# Changing a minibinder against ribosomal protein uL24, step by step

The target is large ribosomal subunit protein uL24 from Acinetobacter baumannii: MAKIKKGDQVIVIAGKEKGKQGTVLSVSEDRVKVEGLNLVKKHQKPNRVTGAEGGIVTQEASLHISNVAILNATTQKADRVGYQVIDGVKTRVYKSTGESVAVAK

The starting binder has 94 residues: DERVDRAEDELFVIQMEALEAVDNGDESYDLGAAIRRFERIVSRYPKLYAQFLMIRAQLYYEAGDEEGAFEVLRDNWAELYNAYDEDEILGFLQ

Predicted complex (target, then binder):
């Protein structure tokens, strides 16, 4: 089970975007995209099916997952994700506090 | 596995404590000891080595040892580049 998931609040702890926070947009292999972070310009091709004109768009480029950490909603500090069995269910928890990882609505 | 997970937890704690000390200008914090402890842990878990190199370079740089940071990146470029994009490696060098 992946520790960091789409919708999690994360903080960048190493590399280019260190110190910045955001919501995880996607997780792929060992990389993540975080809303508003690591923005790059990309040439987007026209798409005849959707009617998209194409051009230059700004998108989030991926970050290596080791460069991000879960943001503990209670302490507002970087934390790690662990697991505990709560009511018979394996549940993601903040390692520093043992609280369930906040679920984005 | 649990051993790797516990090693990663320990590295995380050391990383956060070291970064906080450097950010606060805490001259009493022994950064060298923290880095040596880091290295001892990752020597048992080679898959964590690229992460260690990134953190070490960043800690040196933020502590004002820019030459030390550059030496880590130069001497270990192949390992870093295998794990990270170039702009991730170089992003803290401004």

The site is rich in positive charge. Binder helix 1 sets acidic residues against target Lys3, Arg80 and Lys95, and rests Phe12 on a patch that includes target Ile13, Ala69 and Ala78. Helix 3 reaches target Lys18 and Ser66, while binder residues 84 to 88 meet target Lys16, Arg31, His64, Ser66 and Asn67.

Every structure and every effect on binding here comes from computation rather than experiment. Each step modifies the parent sequence, meaning the best design so far.

## Step 1: M54N+A83H

With M54N+A83H, the binder is predicted to underperform the parent sequence. Binder Met54 originally grazes target Ala14 and Asn67, and binder Ala83 grazes target Arg31 and His64. The variant cannot be placed reliably, so its contacts offer no explanation.

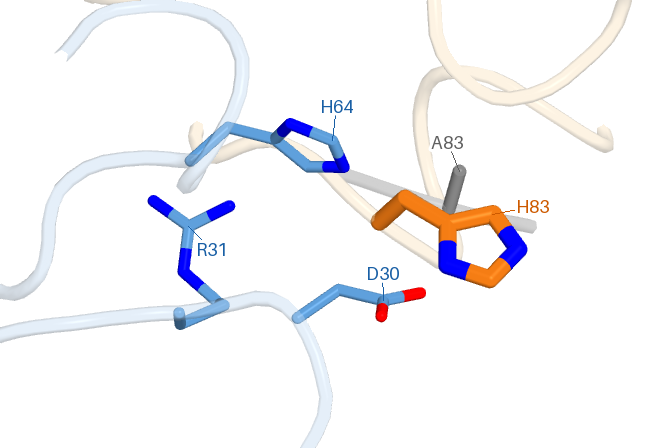
A83H near target Asp30, Arg31 and His64, with the old binder overlaid on the new pose (old side chain gray, new orange, target residues blue). The close-ups each come from a single predicted structure, whose polar contacts are dashed; the text counts only contacts that most of the models share.

## Step 2: Q15R+D65N+A83H

For Q15R+D65N+A83H, predicted affinity is about level. Binder Gln15 hydrogen-bonds to the backbone of target Ile13; the longer arginine lies against that residue and reaches the backbone of target Ser66. Binder Asn65 and His83 make little or no contact. The parent sequence stays.

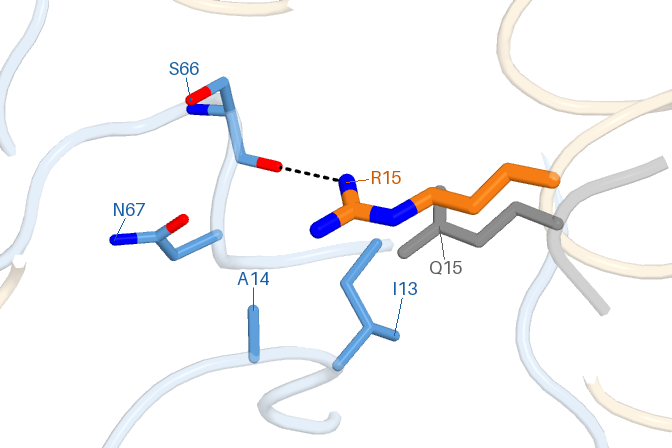
Q15R beside target Ile13, Ala14, Ser66 and Asn67.

## Step 3: Q15R+A83H

The Q15R+A83H variant is expected to associate about as readily as the parent sequence, so omitting D65N matters little. Binder Arg15 repeats its contacts and the His83 backbone bonds to target Arg31, but binder Asp87 loses its salt bridge to target Lys16. Neither change is kept.

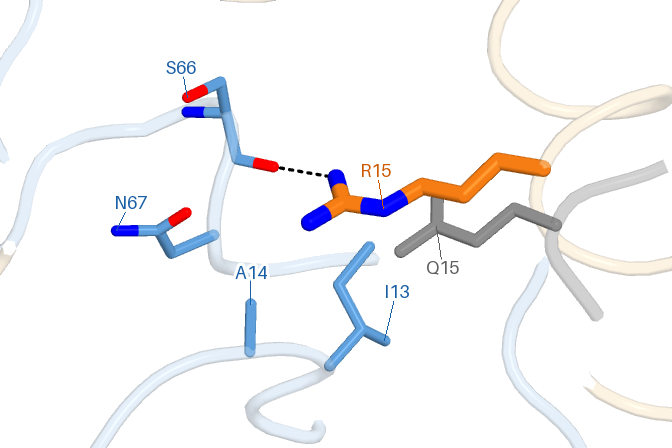
Q15R with target Ile13, Ala14, Ser66 and Asn67.

## Step 4: Q15L+M16T

As far as modelled binding goes, Q15L+M16T is detrimental. Binder Leu15 touches target Ile13 but cannot supply glutamine's hydrogen bond. Binder Thr16, shorter than methionine, leaves Ile13 and only brushes target Ala78. Helix 3 also loses its hold on target Lys18, which may add to the cost.

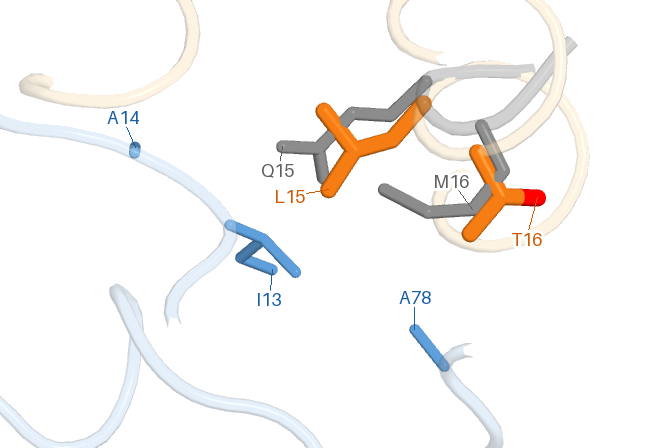
Q15L+M16T near target Ile13, Ala14 and Ala78.

## Step 5: D5Y+D9W

With D5Y+D9W, predicted binding gets far worse. Both binder aspartates form salt bridges with target Arg80 and Lys95, and Asp5 also pairs with target Lys3. Removing both charges plausibly unmoors helix 1, though there is no dependable pose to inspect.

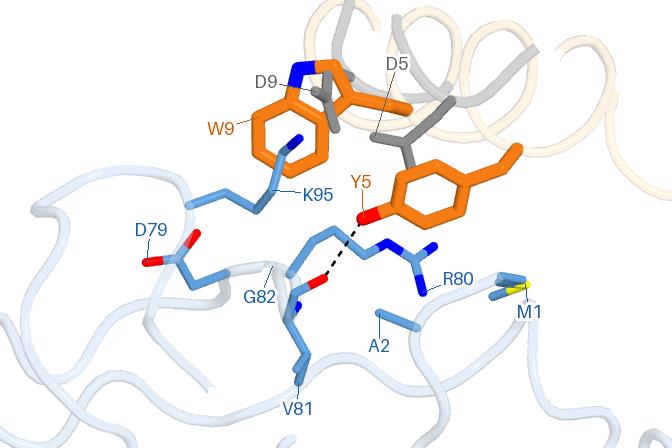
D5Y+D9W near target Met1, Asp79, Arg80, Val81 and Lys95.

## Step 6: V13P+Q51R+A83Q

A binder carrying V13P+Q51R+A83Q is expected to trail the parent sequence. Binder residue 51 trades packing against target Ser66 for contact with His64 and a salt bridge to Asp30, while binder Gln83 stays peripheral. The pose shifts, and binder Glu62 loses target Lys18. Binder Pro13 makes no lasting contact but may distort helix 1.

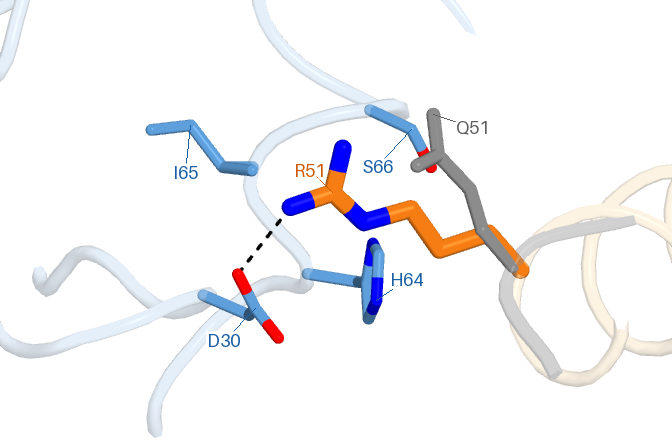
Q51R near target Asp30, His64 and Ser66, with the old binder overlaid on the new pose.

## Step 7: Y84F+D87E

Computed affinity goes down for Y84F+D87E. Binder Phe84 still lies against target His64 but lacks the hydroxyl that bonds to target Ser66. Binder Glu87 keeps aspartate's charge yet loses the salt bridge to target Lys16. Either loss could matter, conservative as both changes look.

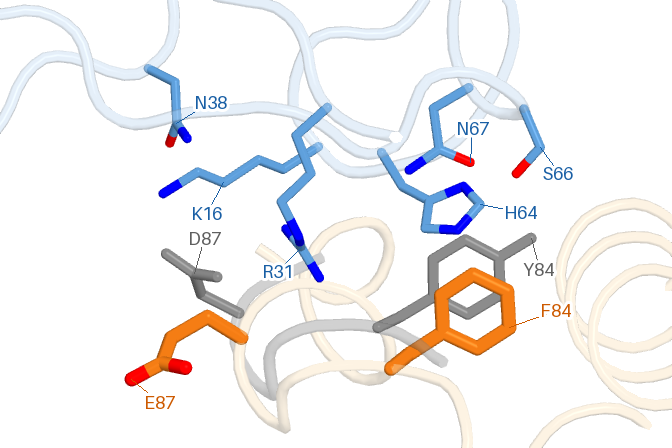
Y84F+D87E with target Lys16, Arg31, His64 and Ser66.

## Step 8: L11M+Q15R+Y61S

The L11M+Q15R+Y61S variant is predicted to associate more readily than the parent sequence, and replaces it. Binder Arg15 again exchanges a bond to the target Ile13 backbone for packing there and a bond to the target Ser66 backbone. Binder positions 11 and 61 have no stable target contact before or after. Since earlier Q15R combinations come out level, the contacts do not explain this gain.

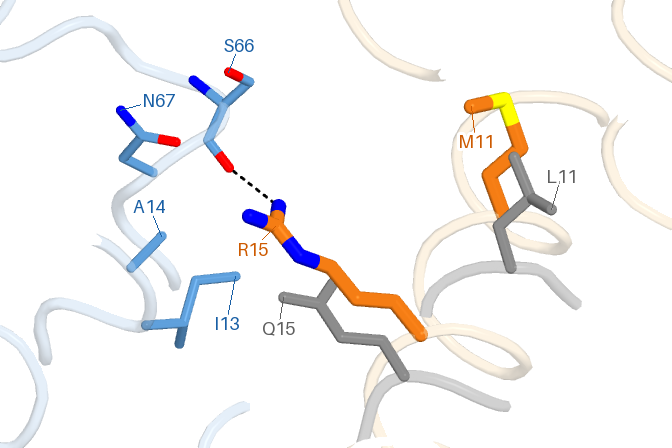
Q15R and L11M with target Ile13, Ala14, Ser66 and Asn67.

## Step 9: Q58Y+F92V

For predicted binding, Q58Y+F92V is strongly detrimental. Binder Tyr58 keeps glutamine's bond to the target Ile13 backbone and engages target Lys18, but leaves Ala14. Binder Phe92 also rests on target Ala14, whereas the smaller valine only skims target Gly15. Poorer packing over this loop may be responsible.

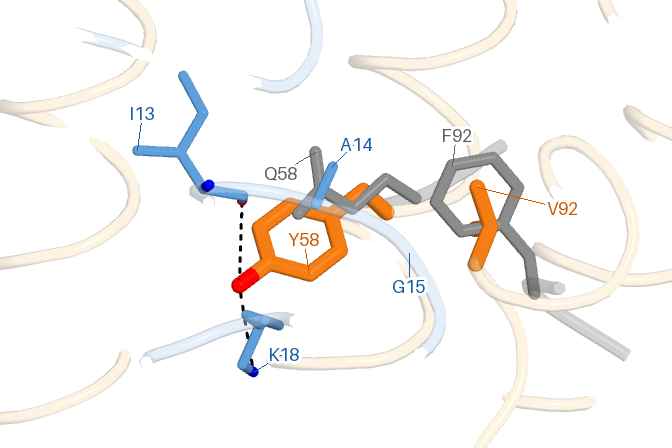
Q58Y+F92V beside target Ile13, Ala14, Gly15 and Lys18.

## Step 10: Q58Y+F92H

When it comes to Q58Y+F92H, modelled binding gets far worse. Both new side chains touch target Ala14, but binder residue 58 loses its bond to the target Ile13 backbone, and binder Glu62 its bridge to target Lys18. The bulky tyrosine shared with step 9 is a suspect, although both variants also remove Phe92.

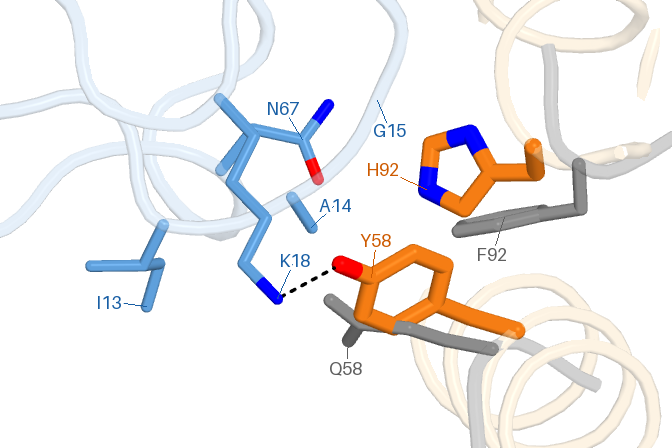
Q58Y+F92H beside target Ile13, Ala14, Gly15 and Lys18.

## Step 11: R6E+R40S+A83H

With R6E+R40S+A83H included, the binder is expected to track the parent sequence closely. Binder positions 6 and 40 make no persistent target contact in either form, and His83, like alanine, only grazes target Arg31 and His64. None of the changes is retained.

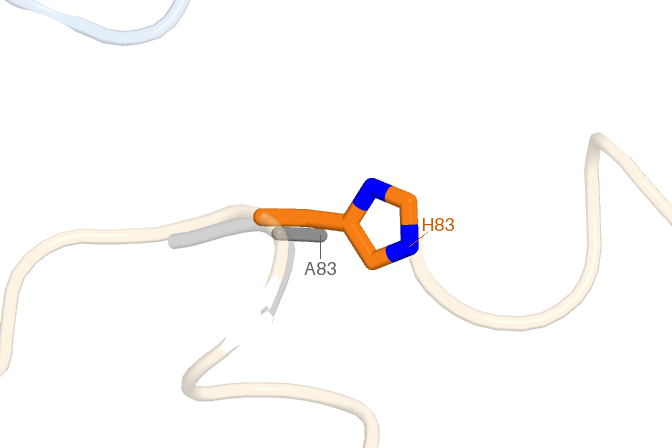
A83H, with no target residue near enough to draw.

## Step 12: D5Y+D85R

Predicted affinity rises slightly for D5Y+D85R, and both changes carry forward. Binder Tyr5 replaces salt bridges with packing against target Lys3 and Arg80, whose long side chains can accommodate a ring. It also bonds to the target Val81 backbone and, through its own backbone, to Arg80. Unlike in step 5, binder Asp9 remains.

Binder Arg85 gives up aspartate's bridge to target Arg31 and puts a like charge beside it, but new hydrogen bonds to target Ser62 may compensate.

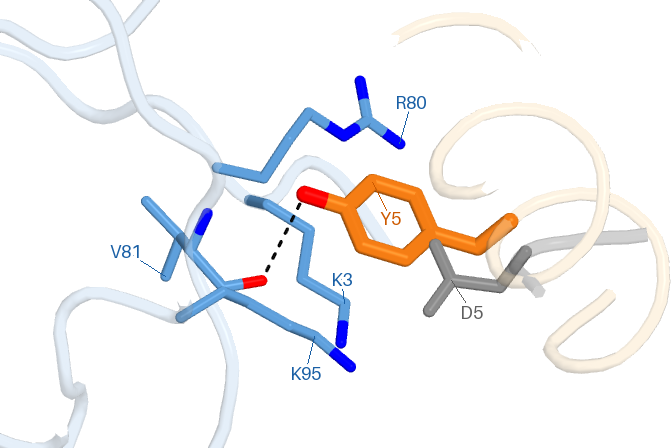
D5Y among target Lys3, Arg80, Val81 and Lys95.

## Step 13: Y84L+D87W

The Y84L+D87W variant is modelled as associating far less readily than the parent sequence. Binder Leu84 loses tyrosine's contacts with target His64 and Ser66. Binder residue 87, previously just brushing target Lys16, now engages target Arg31. Farther away, binder Tyr5 loses target Arg80 and Val81, suggesting a disturbance across the interface.

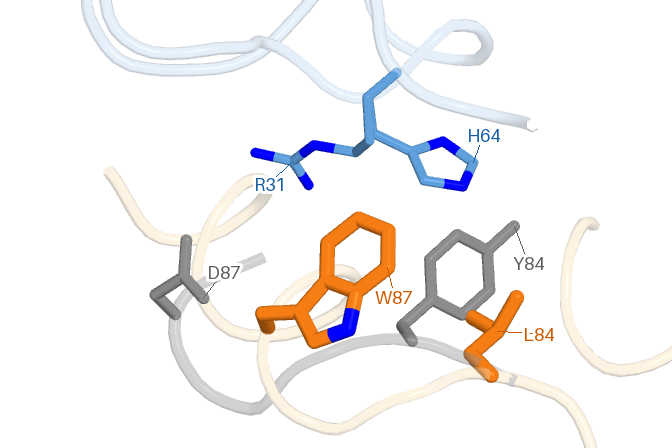
Y84L+D87W near target Arg31 and His64, with the old binder overlaid on the new pose.

## Step 14: Y5E+E88Y

In terms of computed binding, Y5E+E88Y is detrimental. Binder Glu5 swaps the ring's contacts for salt bridges to target Lys3 and Lys95. Binder Tyr88 settles against target His64 and Asn67, but forfeits glutamate's bridge to target Arg31 and its bond to the His64 backbone. The new contacts apparently do not repay the losses.

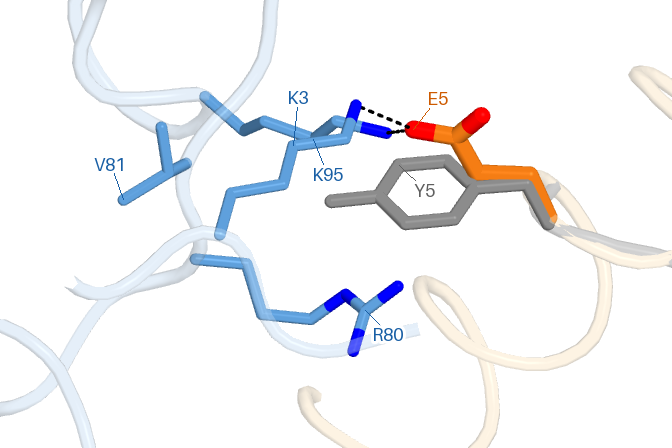
Y5E near target Lys3, Arg80, Val81 and Lys95, with the old binder overlaid on the new pose.

## Step 15: D9S+Y84S+E88R

With D9S+Y84S+E88R, predicted binding gets much worse, and no reliable pose emerges. The serines remove the binder's acid facing target Arg80 and Lys95 and its ring against target His64. Binder Arg88 reverses a charge that pairs with target Arg31. Any of these could contribute.

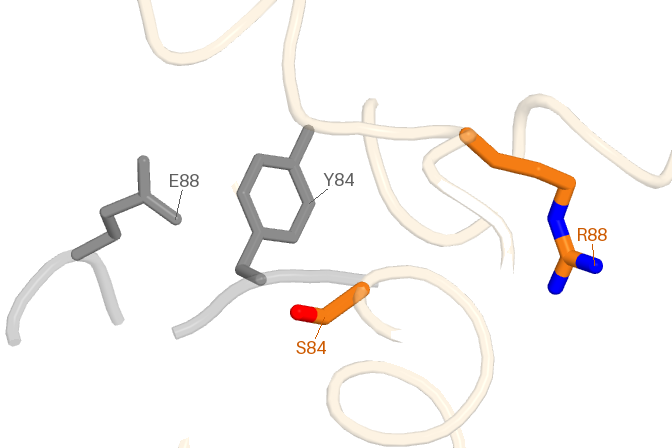
E88R and Y84S, with the old binder overlaid on the new pose and no target residue near enough to draw.

## Step 16: Y5D+A50F

Carrying Y5D+A50F, the binder is predicted to fall short of the parent sequence. Binder Asp5 restores salt bridges to target Lys3, Arg80 and Lys95, but loses tyrosine's packing and its bond to target Val81. This hints that tyrosine suits the position, although binder Phe50, making no stable target contact, could act indirectly.

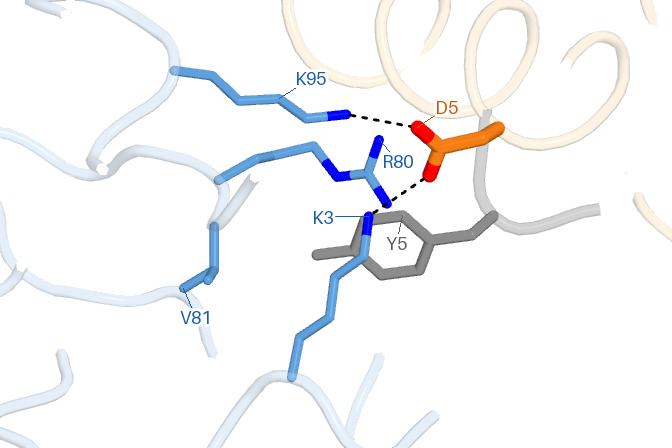
Y5D among target Lys3, Arg80, Val81 and Lys95.

## Step 17: M54N+A83H

Computed affinity goes up for M54N+A83H, and both changes are kept. Where binder Met54 has no lasting contact, asparagine hydrogen-bonds to target Asn67, as binder Arg15 now does too. Binder residue 83 goes from grazing target Arg31 to bonding with it through its own backbone. The same pair fares worse in step 1, so its effect appears to depend on the intervening changes.

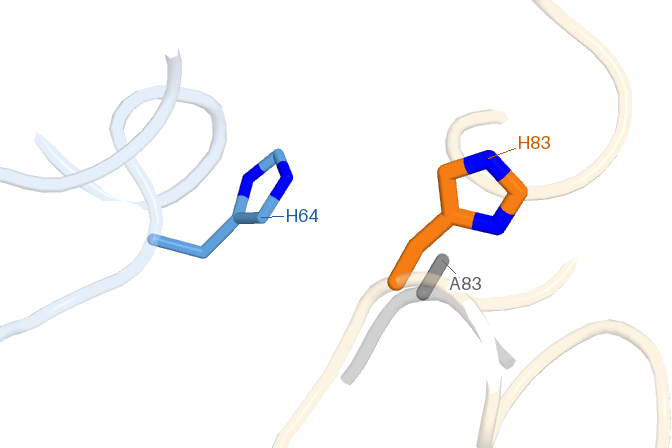
A83H beside target His64.

## The resulting design: D5Y+L11M+Q15R+M54N+Y61S+A83H+D85R

The best design, from step 17, is predicted to bind far better than the start, with a confidently modelled interface: DERVYRAEDEMFVIRMEALEAVDNGDESYDLGAAIRRFERIVSRYPKLYAQFLNIRAQLYSEAGDEEGAFEVLRDNWAELYNHYREDEILGFLQ

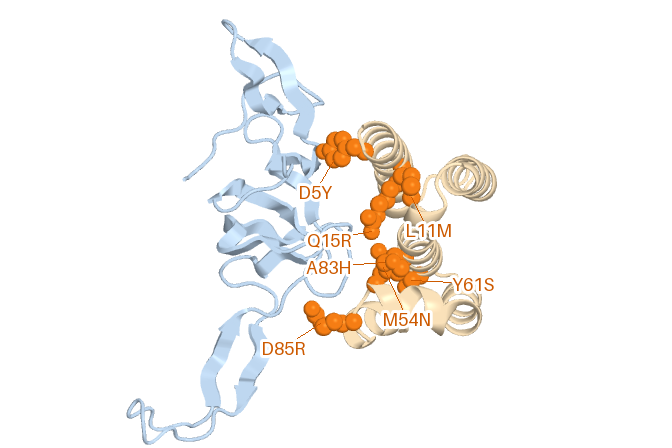
The final complex, with the target pale blue, the binder pale orange and side chains that differ from the start as orange spheres.

## What this target wants from a binder

On binder helix 1, the predictions favor a mix of charge and packing: acidic Asp9 facing target Arg80 and Lys95, and aromatic Tyr5 against target Lys3 and Arg80. Hydrophobic Phe12 and Met16 cover the patch formed by target Ile13, Ala69 and Ala78, while the binder's long Arg15 reaches target Ser66 and Asn67.

On helix 3, they favor amides at 51, 54 and 58, meeting target Ser66, Asn67 and the Ile13 backbone respectively, and an acid at 62 for target Lys18. Farther along the binder, Tyr84 offers a ring to target His64 and a hydroxyl to target Ser66, and an acid at 88 pairs with target Arg31.

The predictions disfavor combinations that strip the acids from binder positions 9 or 88, replace Tyr84, put proline in helix 1, or enlarge Gln58 while replacing Phe92. Because changes come in groups, these preferences are inferences, and a change predicted to hurt one parent sequence can help another.